User: Which surface of the target, a DivIVA domain-containing protein from Bacillales, does this antibody Fv cover?

Target: MFSRKKEARYAAGLNFDIENVEPFLHQVSRDFLDSGFNNKEIEGILSEIHLMKEDHEQKELGTFEVIFKGKPTNIRIIAEIHIEDDSKEVVLYFYSVKKLVKKIDKLMMQIGEELY

Starting Fv: VH: EVQLQESGPSLVKPSQTLSLTCSVTGDSITSRYWSWIRKFPGNKLEYMGYIRYDGDTFYHPSLKSRISITRDTSKNQYYLQLNSVTTEDTATYYCARLLSSYWGQGTSVTVSS VL: DIVLTQSPATLSVTPGDSVSLSCRASQSVSRMLHWYQQKSHESPRLLIKYASRLYSGIPSRFSGSGSGTDFTLSINSVETEDFGMYFCQQKMYHDITFGGGTKLEIK

The predicted pose of the binder on its target:
């Protein structure tokens, strides 16, 4: 839906170990969405992240249609990997409507406190 | 050990083009992201842009009309060109690997007639 | 552009004091906020990644906290080698900016 030249309205940046991506996407769906990410979409997201290999490499994962507060809403997700020593971490950037991005950002700040 | 070294002129006249070289050893510029940053008198830092492992570039919007970052992978070097300089471009210029402590020593450039 | 505002501009302290340096973002940068130190005649070195993660080789007297728009770098018991400039930096996708800096100087 969104072009690369037309950046999404708002972004949230997150960083965590790759095994935390799937639980996070499920939590976003559970907490904020009437209809969220399905298993095929999550498997696709994880597959793309596993293929990334360069420090700070960025990849468009896609634009996903969800239902937020009863309305069809697009979420554009960009992944960026960070490699330090022998570990790979992932930052996810979410571009969507302001209210949804604020909720996702707040959730990640809470998770960051628990992880760090 | 990863090392970066800037080289180029220390004095450039207004309206000319500033050209700098970053020589990289201990890592390949065909991996990761490679930045140019400058520090103005008064200790203000400005991120100018990067060239990434595949040759794609990003430039700070305020510089986009006058900046060019290029590379020569056979020499493991990347370059900064800044066109139409003014005295406001007087700064110490650094090359650096993105988000790391691997920075060059910096090269002082004065723009003066 | 996301603007980072650091305060104070200058902080004068005696070795052994504990200090806090502030960085405020004009919009949320989540945890994508990093801290650098630059001593006179040196290039910057990375201290803290992602608001609170201590970079390898950095002494434990340095710590970072915050998320969203308000961030703090803390130095527990300042040592003589700690004097110099401190910069925050954010990276939200392609948007990369530095704060104006805080000078930590001997009282």

Model: It covers a face of strands, including A11 to N15 and E80, H82, E84 and E89, flanked by the E54 to Q58 stretch and a helix bearing D105. All structures and outcomes here are predicted, not measured. Binder residues are marked HC (heavy chain) or LC (light chain) and numbered sequentially along each chain; unmarked residues are the target's.

User: Does LC R31K with LC S52G improve binding?

Model: No, the prediction is a regression. LC R31 in CDR-L1 rests against G112, while LC S52 in CDR-L2 only grazes Y116. Lysine keeps the charge, so that alone seems insufficient, but the variant has no reliable pose and either replacement could be responsible.

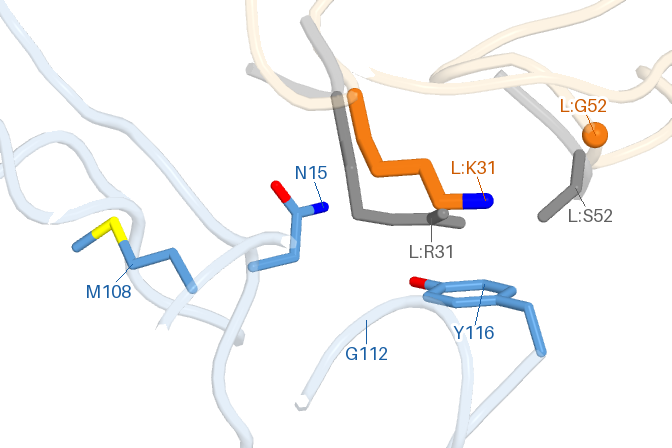
LC R31K and LC S52G near G112 and Y116, with old side chains gray, new ones orange and target residues blue. In every panel, a dashed line is a polar contact in that particular model; only those that persist from model to model count as bonds in the text.

User: With LC H94Y, does the binder become less sticky?

Model: Yes, it is predicted to be less sticky. LC H94 in CDR-L3 just brushes Q58. Tyrosine may be too large there, though its placement is uncertain.

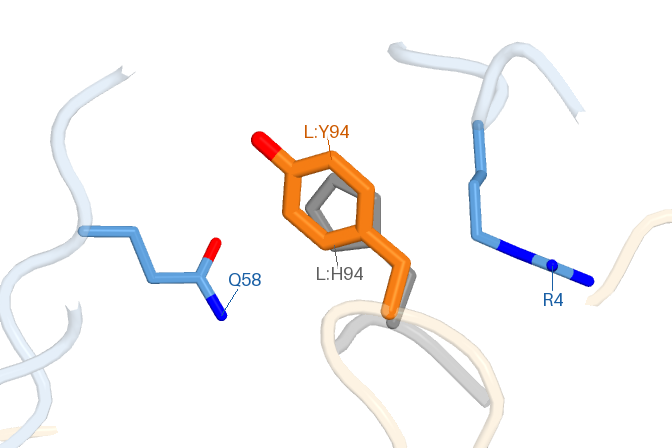
LC H94Y near R4 and Q58.

User: Suppose LC K91R is introduced. What happens?

Model: Predicted binding weakens sharply. LC K91 in CDR-L3 forms a salt bridge with E80. Arginine is also positive, yet yields no dependable pose, suggesting that its broader tip fits poorly.

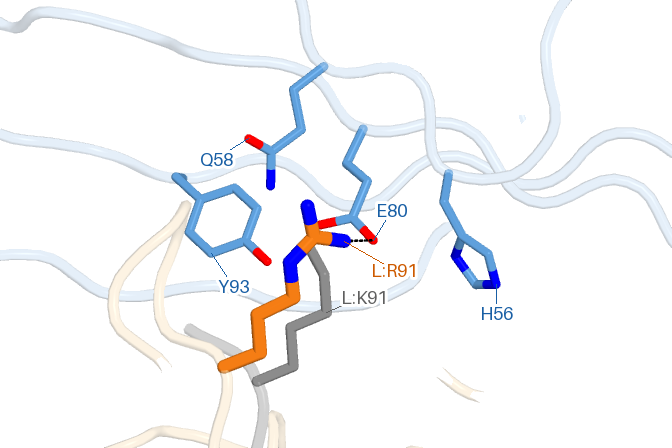
LC K91R among H56, Q58, E80 and Y93.

User: Is LC S52A with LC K91L an improvement?

Model: No, a large predicted regression, with no trustworthy pose. LC S52 has little contact to lose, whereas leucine cannot pair with E80. Together with the previous round, this suggests that the site needs both lysine's charge and its shape, although LC S52A may contribute.

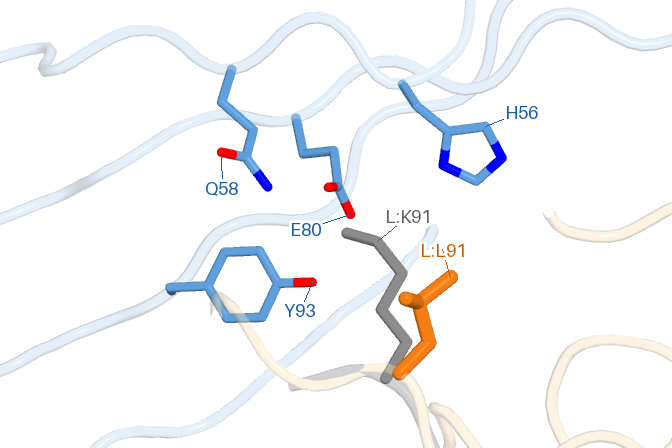
LC K91L, laid onto the earlier design's pose, among H56, Q58, E80 and Y93.

User: Do LC S30N and LC R31T make it less sticky?

Model: Yes, far less in the prediction. LC S30 in CDR-L1 hydrogen-bonds to D105 and the G13 backbone. Asparagine may crowd that spot, and threonine may fall short of G112, but the modelled arrangement is too uncertain to tell.

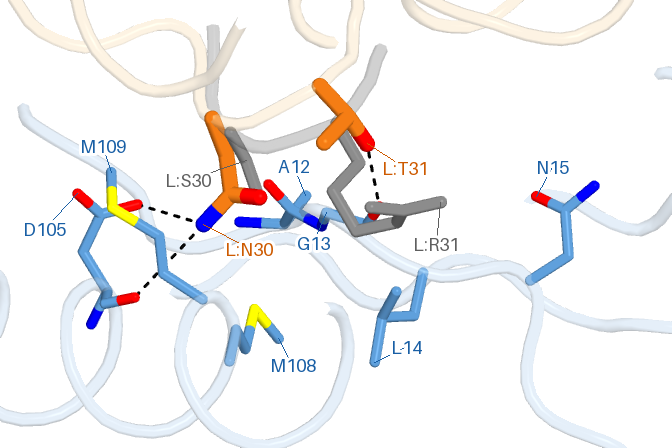
LC S30N and LC R31T near G13, D105 and M109.

User: Suppose we introduce LC Y55F and LC M92N?

Model: Binding is expected to weaken greatly, and no convincing pose emerges. LC Y55 in CDR-L2 hardly meets E84, while LC M92 in CDR-L3 lies against A11 and A12. Short, polar asparagine plausibly suits those alanines poorly, though its effect is not isolated.

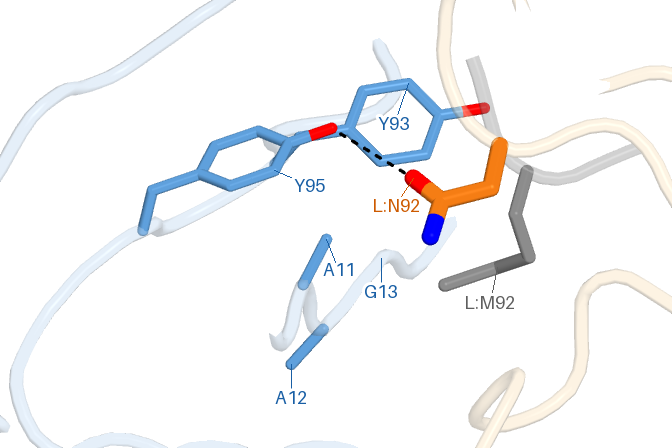
LC M92N near A11, A12 and G13.

User: Does HC L98Y represent an improvement?

Model: No, a predicted regression. HC L98 in CDR-H3 presses against H56. A large aromatic ring may not fit there, but the variant cannot be placed with confidence.

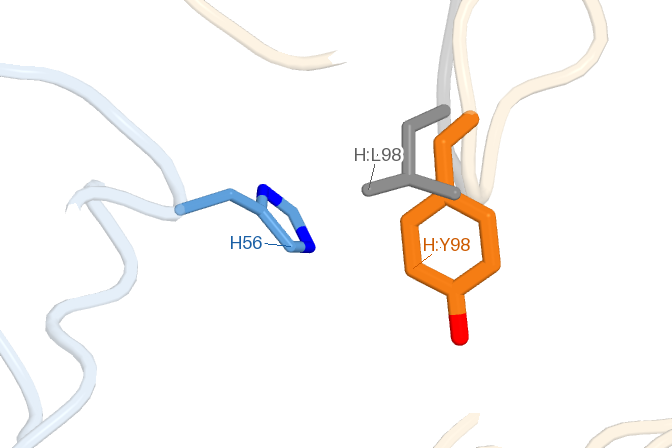
HC L98Y beside H56.

User: Is it less sticky with HC Y33Q and LC V29L?

Model: No, it is predicted to be stickier, and becomes the current lead. HC Y33 in CDR-H1 lies against H56 and E57 and bonds to the H56 backbone. Glutamine stays against H56 but bonds to the D55 backbone, while HC Y50 and HC R52 gain hydrogen bonds to Q58. The slimmer side chain may let CDR-H2 settle closer. LC position 29 has no lasting contact before or after, but could act indirectly.

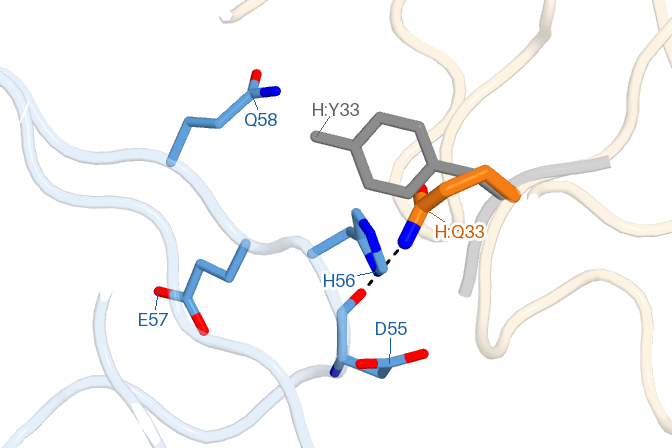
HC Y33Q beside D55, H56, E57 and Q58.

User: What would LC S28F do to that lead?

Model: It would probably weaken binding. This CDR-L1 position trades a hydrogen bond to D105 for packing against Y10, V101, K102 and D105. The pose shifts, LC K91 leaves H56, and LC Y93 loses its backbone hydrogen bond to target Y93. Those losses may outweigh the added packing.

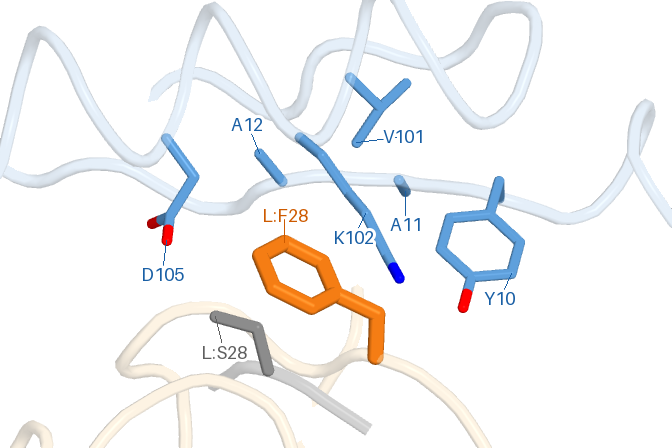
LC S28F near Y10, V101, K102 and D105.

User: Does HC Q33N improve things?

Model: No, the prediction is a regression. The shorter amide keeps the D55 backbone bond and H56 packing, so local contacts do not explain it. Farther away, the backbone bond from LC Y93 to target Y93 disappears.

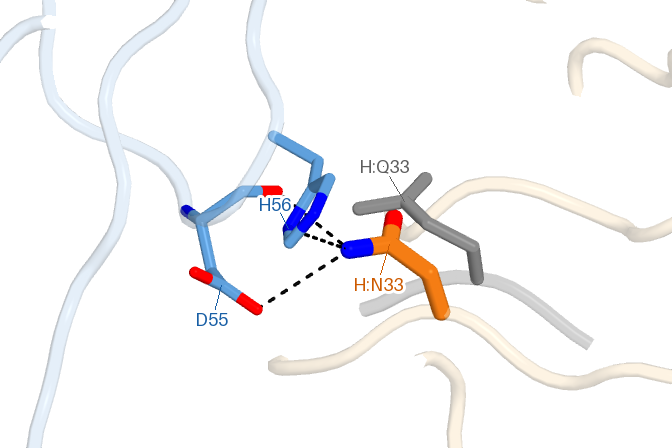
HC Q33N beside D55 and H56.

User: Do LC S28W and LC Y50L reduce stickiness?

Model: Yes, predicted stickiness falls steeply, with no credible pose. Tryptophan puts a bulky ring where LC S28 bonds to D105, and leucine cannot make the hydrogen bond that LC Y50 in CDR-L2 offers H82. Either could matter.

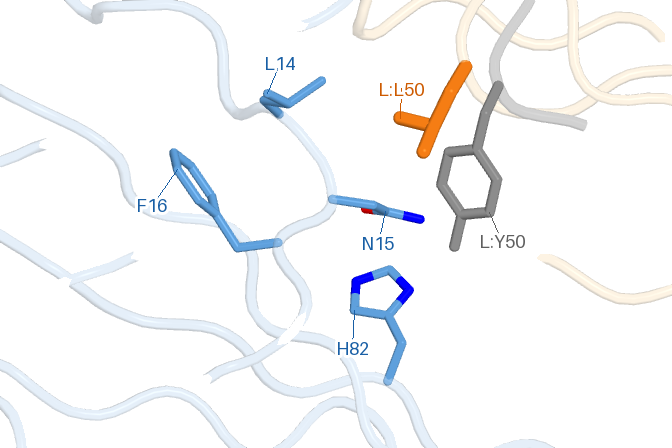
LC Y50L near N15 and H82.

User: Suppose HC L98I goes in?

Model: Binding would likely improve, making this the current lead. Isoleucine still rests on H56. HC R32 gains packing on D55 and HC Y53 bonds to the Q58 backbone, though HC Q33 loses its D55 bond, HC Y53 leaves E54 and LC M32 leaves L14. Branching nearer the backbone may subtly reseat the heavy chain.

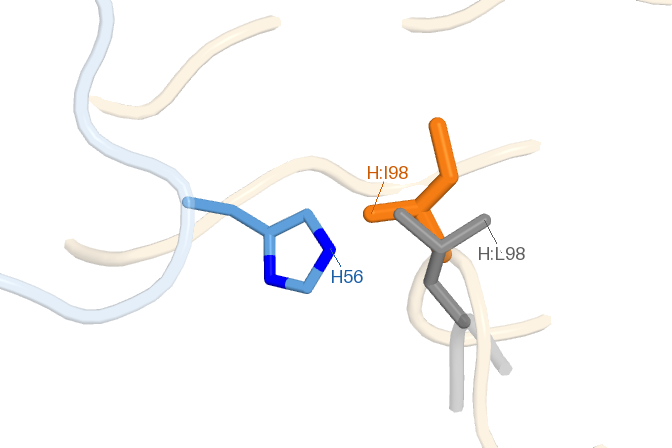
HC L98I beside H56.

User: Is LC S28F with LC Y50E an improvement?

Model: Yes, a predicted improvement, and the current lead now includes both. Phenylalanine exchanges the D105 hydrogen bond for packing on A12, V101, K102 and D105. Glutamate gives up tyrosine's H82 contacts and hydrogen-bonds to N15, whose amide is a natural partner, while LC M32 regains L14. Since LC S28F alone is unfavorable on an earlier lead, its value may depend on LC Y50E or HC L98I.

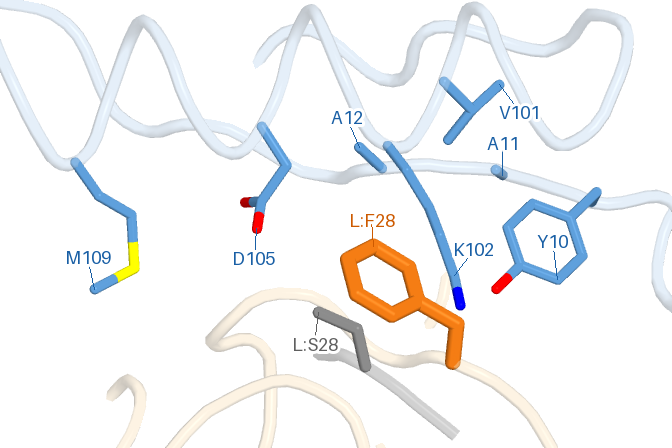
LC S28F near A12, V101, K102 and D105.

User: With HC D54S and LC Y93P, is it less sticky?

Model: Yes, according to the prediction. HC position 54 in CDR-H2 makes no persistent contact either way. LC Y93 in CDR-L3 spans Q58, I78 and target Y93, but proline misses Q58. HC R52 and HC Y53 also lose their Q58 bonds, and LC M92 leaves A12. New contacts, including HC R32 with the I83 backbone, apparently do not compensate.

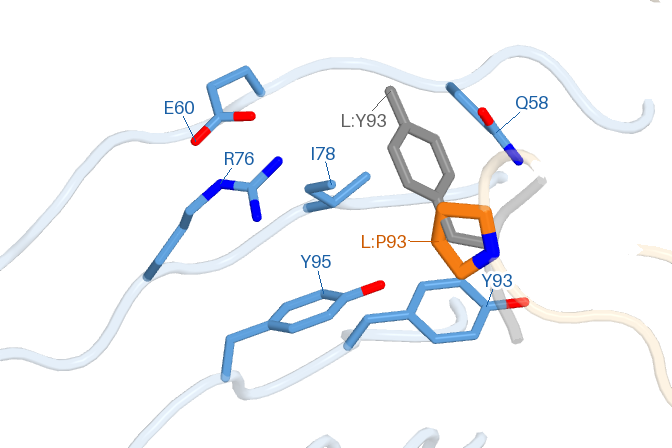
LC Y93P near Q58, I78 and Y93.

User: What happens with HC I29K and LC S30G?

Model: Predicted binding weakens markedly. HC position 29 in CDR-H1, previously without steady contact, gains a salt bridge to E54. Glycine, however, loses serine's A12 packing and G13 backbone bond. The pose shifts: HC R97 pairs with D55 in place of HC R32, and HC Q33 loses a bond to the H56 backbone. Either replacement could drive that movement.

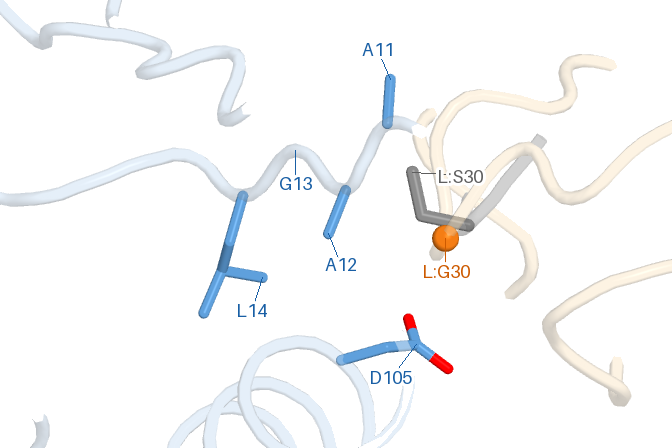
LC S30G near A12, G13 and D105.

User: Does LC R31Q with LC Y93P improve binding?

Model: No, a predicted regression. LC position 31 only skims the target before and after. Proline keeps I78 and target Y93 and adds Y95, but again misses Q58. HC R52 again loses Q58 and LC M92 loses A12, which points toward proline as the shared cause.

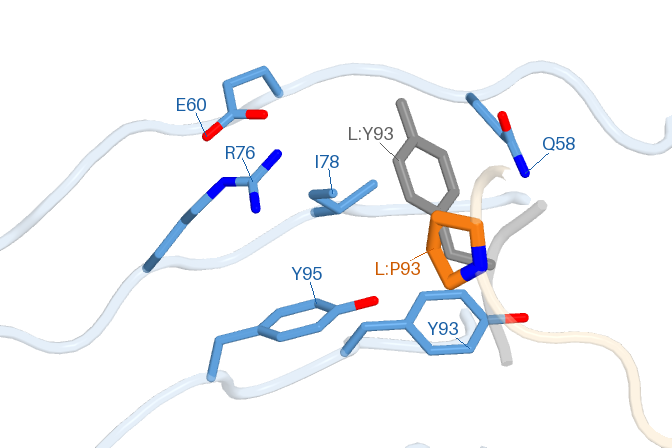
LC Y93P near Q58, I78, Y93 and Y95.

User: Do HC Y53S and LC S30G make it less sticky?

Model: Yes, much less in the model. In CDR-H2, serine loses tyrosine's E57 packing and Q58 backbone bond. Glycine again gives up the hold on A12 and G13, and HC R32 stops packing on D55. Trimming side chains at separate patches probably removes too much support.

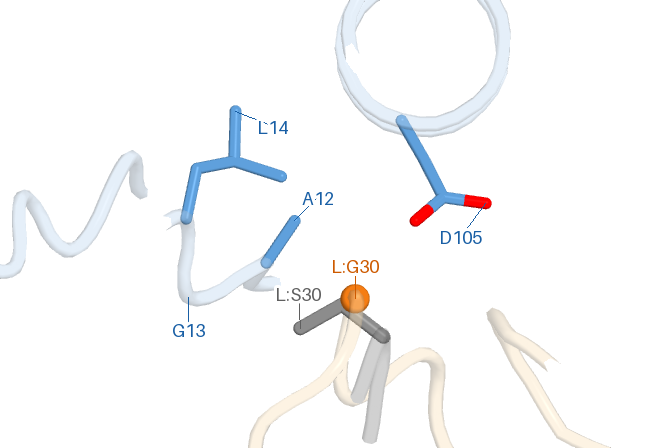
LC S30G near A12, G13, L14 and D105.

User: Which design comes out best overall?

Model: The one carrying HC Y33Q, HC L98I, LC S28F, LC V29L and LC Y50E. It is predicted to bind far better than the start, with a confidently modelled interface.

Final Fv: VH: EVQLQESGPSLVKPSQTLSLTCSVTGDSITSRQWSWIRKFPGNKLEYMGYIRYDGDTFYHPSLKSRISITRDTSKNQYYLQLNSVTTEDTATYYCARILSSYWGQGTSVTVSS VL: DIVLTQSPATLSVTPGDSVSLSCRASQFLSRMLHWYQQKSHESPRLLIKEASRLYSGIPSRFSGSGSGTDFTLSINSVETEDFGMYFCQQKMYHDITFGGGTKLEIK

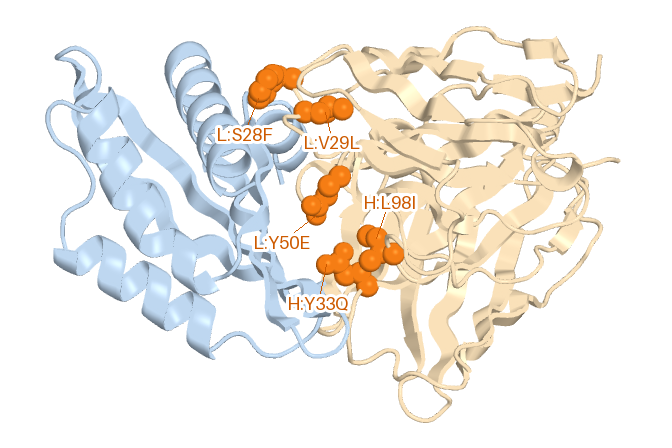
The final complex, with the target pale blue, the binder pale orange and side chains that differ from the start as orange spheres.

User: So what does this target want from a binder?

Model: The predictions favor positive partners for its acidic residues: LC K91 for E80, LC K49 for E84, LC R53 for E89 and HC R32 for D55. Of these, only LC K91 is varied, and lysine is preferred even to arginine.

Around H56, they favor HC Q33 and the compact, branched HC I98, with HC Y50, HC R52 and HC Y53 hydrogen-bonding to Q58. Along A11 to L14, they favor small, polar LC S30 and the flexible, nonpolar LC M32 and LC M92, with aromatic LC Y93 bridging Q58, I78 and target Y93. LC F28 against the helix and LC E50 at N15 are supported only as a pair.

They disfavor tyrosine at HC 98 or LC 94, asparagine at HC 33 and, judging from paired replacements, glycine at LC 30 or proline at LC 93. An added contact can still accompany weaker predicted binding when others slip.